Q: What chemical problem does this site on the PsiF repeat-containing protein pose for a nanobody?

A: It is a mostly helical surface where charged and polar side chains lie beside methionine and small alanines. A binder has to cover the nonpolar patches while offering partners to polar groups it takes away from water. All complexes here are modelled, and every binding outcome is a prediction rather than a measurement.

Q: These are the sequences, each numbered sequentially along its chain.

Target: MKSMKFVPLLVMASVLSFAAHADPASNCAAKIKELEDFHKASGQAMHGGMAHDFKMHLQNAKDAQKAGDMAQCQSSADQAKTIYNKARSK

Starting nanobody: QVQLQESGGGLVQAGGSLRLSCAASGNISSIYTMGWYRQAPGKEREFVASIYNDGDTYYADSVKGRFTISRDNAKNTVYLQMNSLKPEDTAVYYCAVWARLRDRPGLRYTYWGQGTQVTVSS

Predicted starting complex, target first:
């Protein structure tokens, strides 16, 4: 059943219930876009091996998206975000 | 099945040059990334350089300006030109390839070579 109901991500009552078309694919796409926007905003924060690793993990998320593996997409996207956060050194 | 054939290592004096090659063969449908890592005795493996199918390249700070990575897509081969070598560059150099196999749709995987020794004497 490929329902486009977006209820489950939003445990906060009725607001959560109205994400009707959200599904793991939409969440994966949004995360990928967020990471691309992060990188554009602060590209000099990553260079050398960190930049290489970030690009690899982001591409793995995109590969997982195309393969329909949304759990892997989220995992790979989270790995890319972790590298970005480390490169910024707070 | 992927085979990575590394060559070009050896012994060289400080200030000298070496060129490493790594040819990938087997049941490969596409290669996204090719690169090099190195590991000195008693140390962790470290990133050296990578080159992507879109032409982007990345270098570790310690080799930037001295090493140049390139690839020949027709031969599925990556090269590492190493100039101005220092004793600190002494390590086993590993080829790495991120590729998709023809008979396995889905994710790409990383494949590793057996390594080639580079020794730089002072």
């Amino acid at each position: 059943m490929k329902s486009m109901k977006f209820v489950p991500l939003l445990v906060m009552a009725s607001v959560l219930s109205f994400a009707a078309h959200a599904d793991p694919a939409s969440n994966c796409a949004a995360k990928i876009k967020e990471l691309e926007d992060f990188h554009k905003a602060s590209g000099q924060a990553m260079h050398g091996g960190m930049a290489h690793d970030f690009k690899m993990h982001l591409q793995n998320a995109k590969d997982a998206q195309k393969a329909g593996d949304m759990a892997q997409c989220q995992s790979s996207a989270d790995q890319a975000k972790t590298i970005y956060n480390k490169a910024r050194s707070k | 099945q992927v085979q990575l054939q590394e060559s070009g290592g050896g012994l060289v004096q400080a200030g000298g040059s070496l060129r490493l090659s790594c040819a990938a063969s087997g049941n490969i449908s596409s290669i996204y990334t090719m690169g090099w890592y190195r590991q000195a005795p008693g140390k962790e493996r470290e990133f050296v350089a990578s080159i992507y199918n879109d032409g982007d390249t990345y270098y570790a700070d310690s080799v930037k300006g001295r090493f140049t990575i390139s690839r020949d897509n027709a031969k599925n081969t990556v090269y590492l030109q190493m100039n101005s070598l220092k004793p600190e560059d002494t390590a086993v150099y590993y080829c790495a390839v991120w590729a998709r196999l023809r008979d396995r749709p889905g994710l790409r995987y990383t494949y590793w070579g057996q390594g080639t020794q580079v020794t730089v004497s002072s």

Changes are to the nanobody, and each mutant is compared with the parent sequence, the best design so far. What does L107->Y in CDR3 do?

A: It is predicted to weaken binding. L107 rests against target A64, but the tyrosine mutant has no reliable placement, so its contacts cannot explain why.

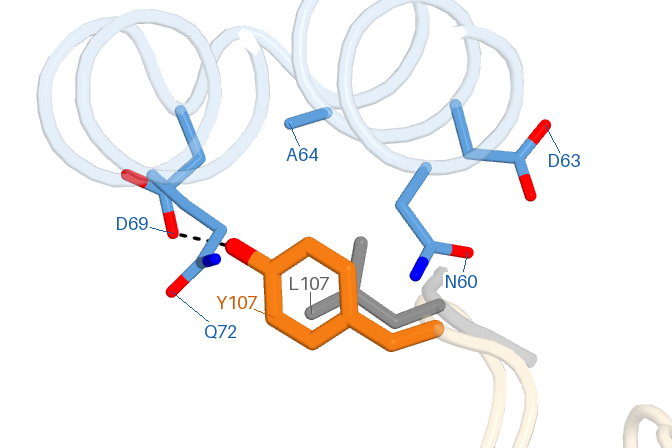
L107->Y near target D63 and A64, with the old side chain gray, the new one orange and target residues blue. The close-ups each come from a single predicted structure, whose polar contacts are dashed; the text follows the consensus of the predictions, so the two can differ.

Q: And Y52->K in CDR2 together with L107->Y?

A: The modelled interface deteriorates sharply, and the binding position becomes uncertain. Besides L107's contact, the parent sequence has Y52 hydrogen-bonded to target H52, including its backbone, and lying against H52, K55 and M56. This pair cannot apportion the blame.

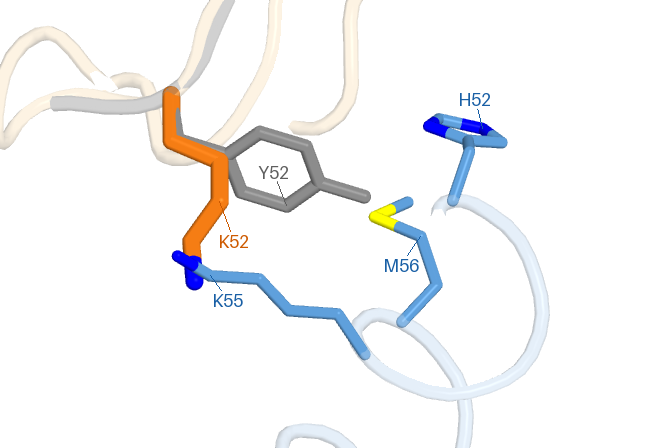
Y52->K, overlaid on the earlier pose, by target H52, K55 and M56.

Q: What about R108->F in CDR3?

A: This mutant is expected to be a much weaker binder. Phenylalanine cannot reproduce arginine's salt bridge to target D63, which may matter in this background, though no dependable pose shows it.

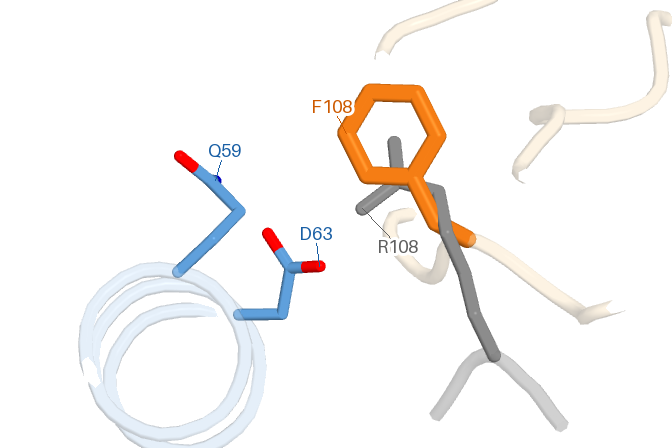
R108->F beside target Q59 and D63.

Q: How does W98->D with R108->A, both in CDR3, fare?

A: It underperforms badly in silico, without a trustworthy pose. The changes remove both the ring covering target M56, Q59 and N60 and the charge paired with D63; either could contribute.

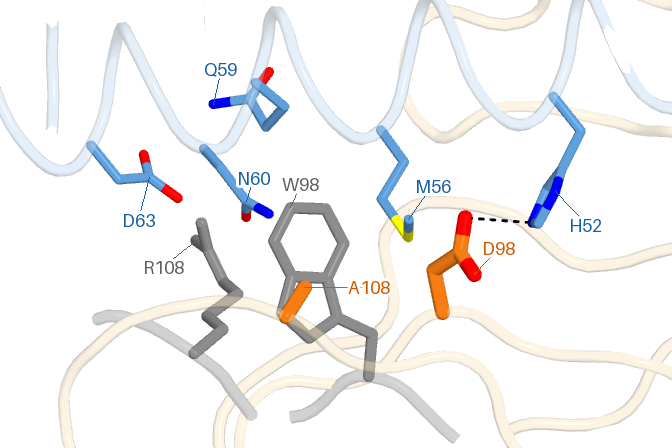
W98->D and R108->A near target M56, Q59, N60 and D63.

Q: And T33->I in CDR1?

A: That is computed to be unfavorable. T33 touches target M56. Isoleucine would seem to suit methionine, but the mutant's placement is uncertain and the loss unexplained.

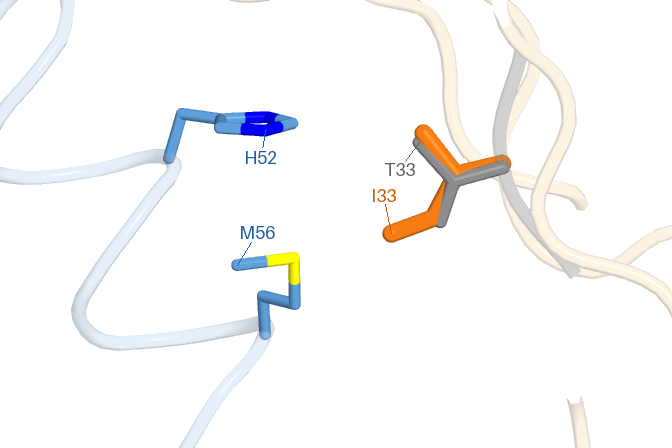
T33->I by target H52 and M56.

Q: What happens with D56->P in CDR2?

A: Predicted binding weakens greatly, and no clear pose emerges. Proline gives up the salt bridge to target K55 and restricts the backbone, both plausible costs.

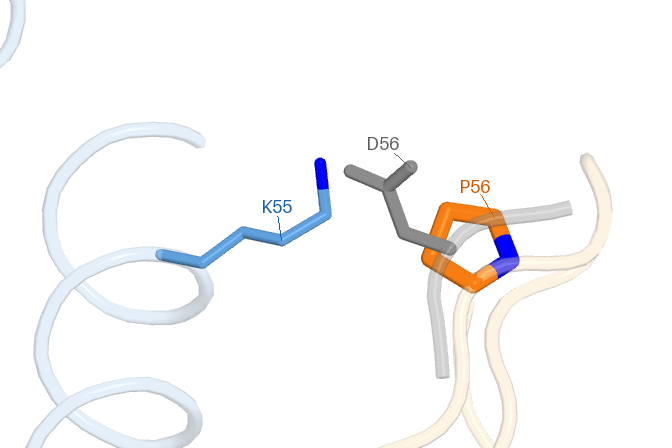
D56->P beside target K55.

Q: And Y52->K alone?

A: It is expected to be a far weaker binder, again with uncertain placement. Losing the ring against target H52 and M56, while bringing a positive charge near K55, probably suits this spot poorly.

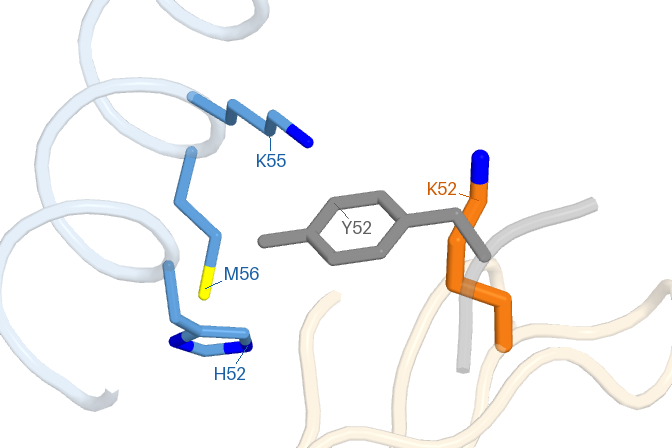
Y52->K by target H52, K55 and M56.

Q: What does Y58->N in CDR2 do?

A: The modelled interface deteriorates markedly. Y58 spans target A51, H52 and K55. Asparagine presumably cannot cover that surface, although the mutant yields no reliable geometry.

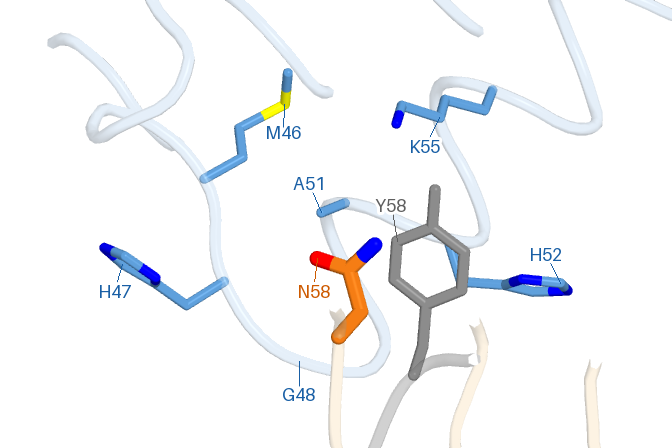
Y58->N near target A51, H52 and K55.

Q: How about Y52->W?

A: It outperforms in silico and becomes the parent sequence. Tryptophan loses the backbone hydrogen bond but still hydrogen-bonds to target H52 and contacts H52, K55 and M56. Its larger ring may cover them better. Elsewhere, R108 gains contact with target Q59, while Y32 and T33 lose their contacts.

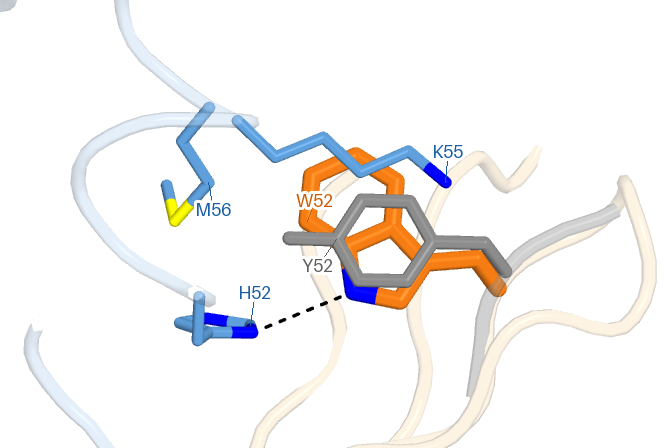
Y52->W by target H52, K55 and M56.

Q: And R100->Y in CDR3?

A: This is predicted to strengthen binding, and it carries forward. The salt bridge to target D63 gives way to a hydrogen bond plus close packing, perhaps a better fit. Y32 also returns to target M56 and Q59, hydrogen-bonding to the latter, as W98 leaves Q59 and N60.

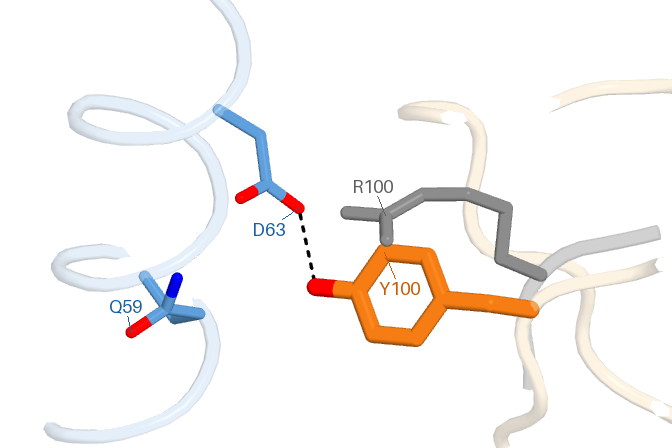
R100->Y near target Q59 and D63, with the old binder overlaid on the new pose.

Q: What comes of Y58->R?

A: The mutant underperforms in silico. Of tyrosine's contacts with target A51, H52 and K55, arginine keeps only A51, and binder W52 loses its hydrogen bond. Together with the asparagine result, this suggests a broad ring suits the position.

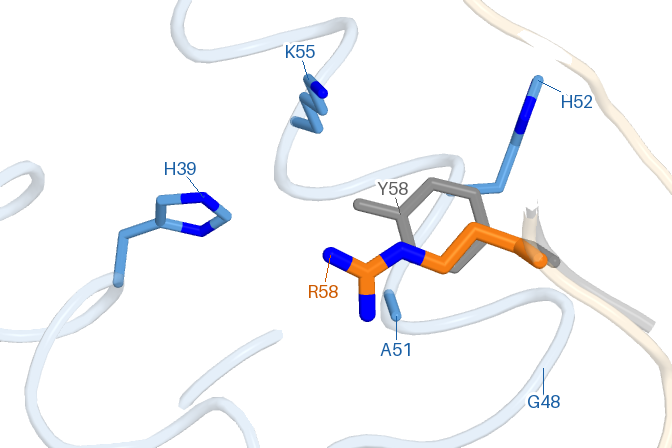
Y58->R near target A51, H52 and K55.

Q: And Y100->L?

A: It is computed to be unfavorable. Leucine has no hydroxyl to offer target D63 and makes no consistent contact. Y32 loses its hydrogen bond to target Q59, and W98's return to Q59 and N60 apparently does not compensate.

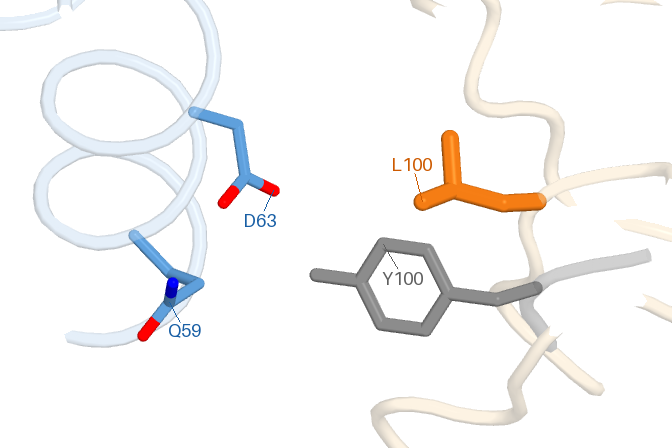
Y100->L beside target Q59 and D63.

Q: What about D56->Y with R108->G?

A: Binding is predicted to weaken. The salt bridges to target K55 and D63 both disappear, as does R108's hydrogen bond to N60 in this parent sequence. The replacements only graze the target, and their separate costs are unknown.

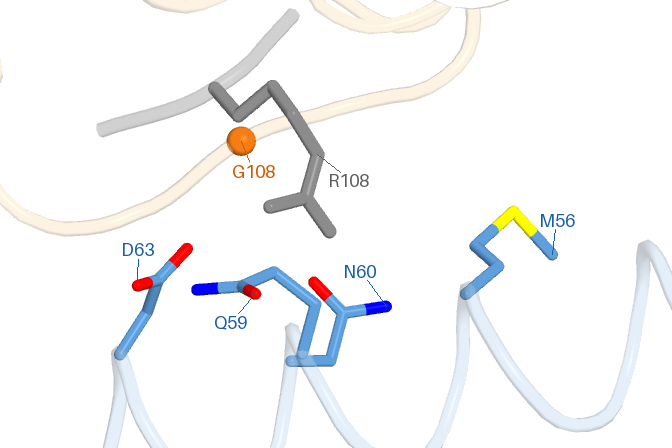
R108->G near target M56, Q59, N60 and D63.

Q: And Y32->W in CDR1 with W52->E?

A: The modelled interface deteriorates severely. W32 contacts target K55, M56 and Q59 but loses the Q59 hydrogen bond. E52 forms a salt bridge with K55, yet binder D54 loses its own, and tryptophan's contacts with target H52 and M56 vanish. The new charge pair seems poor compensation, though neither change is isolated.

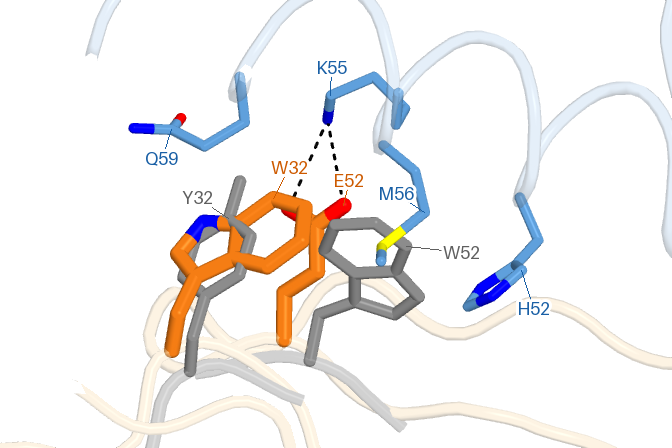
Y32->W and W52->E by target H52, K55, M56 and Q59.

Q: How does G106->M in CDR3 do?

A: It is computed to be about neutral, so glycine stays. Glycine only brushes target D63, whereas methionine reaches K66 and A67. Y32 meanwhile loses target M56, possibly offsetting any gain.

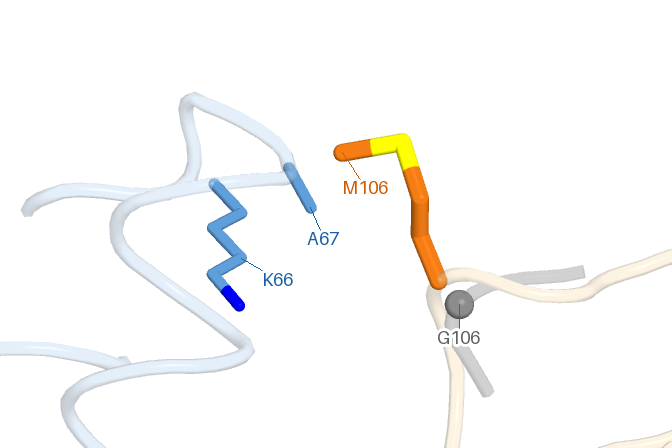
G106->M beside target K66 and A67.

Q: What about L107->Y with R108->L?

A: This mutant is expected to be a stronger binder and becomes the parent sequence. L107 has no stable contact by this stage, whereas Y107 lies across target D63, A64 and A67. L108 only skims the surface, giving up arginine's bonds to N60 and D63. The ring's coverage may outweigh that loss. However, L107->Y alone is unfavorable in the starting design, so the gain may depend on L108 or the earlier changes.

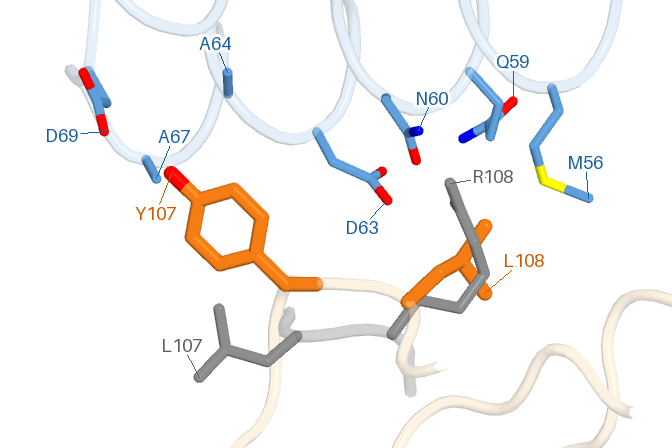
L107->Y and R108->L near target N60, D63, A64 and A67.

Q: And Y59->N in CDR2 with Y107->F?

A: In silico it performs about the same, and the parent sequence stays. Either residue at 59 scarcely reaches target G48, which Y58 now contacts. F107 keeps D63, A64 and A67, suggesting that the ring matters more than its hydroxyl.

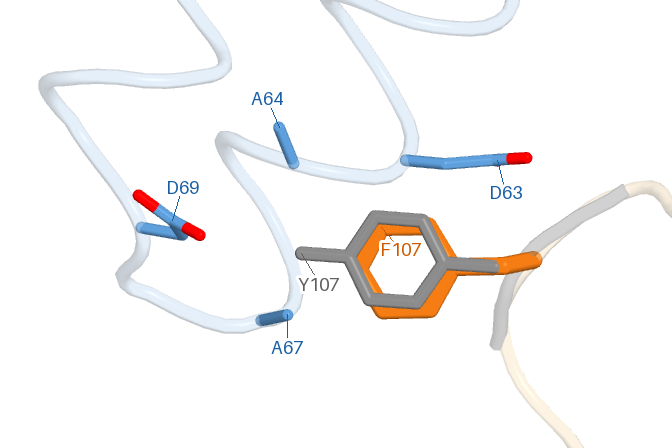
Y107->F by target D63, A64 and A67.

Q: What does T33->V with D56->K do?

A: The pair is predicted to weaken binding. Valine retains threonine's contact with target M56. Binder D54 and D56 both lose their salt bridges to target K55, though Y58 gains a hydrogen bond to it. Charge repulsion is a likely cause, but valine may contribute.

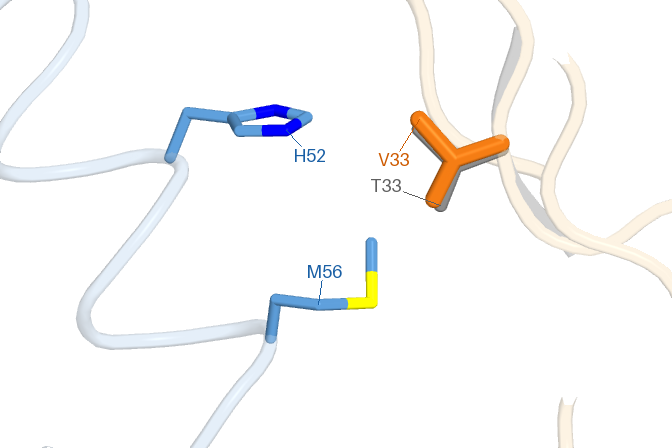
T33->V by target H52 and M56.

Q: Which design is best overall?

A: The one carrying Y52->W, R100->Y, L107->Y and R108->L. It is expected to be a far stronger binder than the start, and its interface is modelled with confidence.

Final nanobody: QVQLQESGGGLVQAGGSLRLSCAASGNISSIYTMGWYRQAPGKEREFVASIWNDGDTYYADSVKGRFTISRDNAKNTVYLQMNSLKPEDTAVYYCAVWAYLRDRPGYLYTYWGQGTQVTVSS

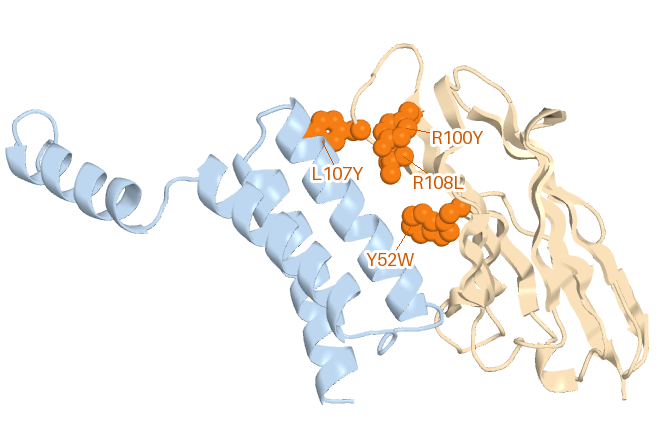
The final complex, with the target pale blue, the binder pale orange and changed side chains as orange spheres.

Q: What does this target want from a binder?

A: The predictions favor aromatic coverage of the helix, with polar partners alongside. Binder W52, Y58 and W98 cover the patch formed by target A51, H52, K55 and M56, with T33 also against M56. Acidic D54 and D56 pair with target K55. Y32 hydrogen-bonds to target Q59, Y100 offers D63 both a ring and a hydroxyl, and a ring at 107, modelled alongside L108, covers A64 and A67. Binder F47, S50 and D61, never varied, engage the stretch from target H47 to H52.

The predictions disfavor charged replacements at 52, asparagine or arginine at 58, isoleucine at 33 and leucine at 100, as well as every mutant lacking D56. Positions 107 and 108 are best judged together: R108's salt bridge can be spared in the final combination, but every other mutant that removes it is computed to be unfavorable.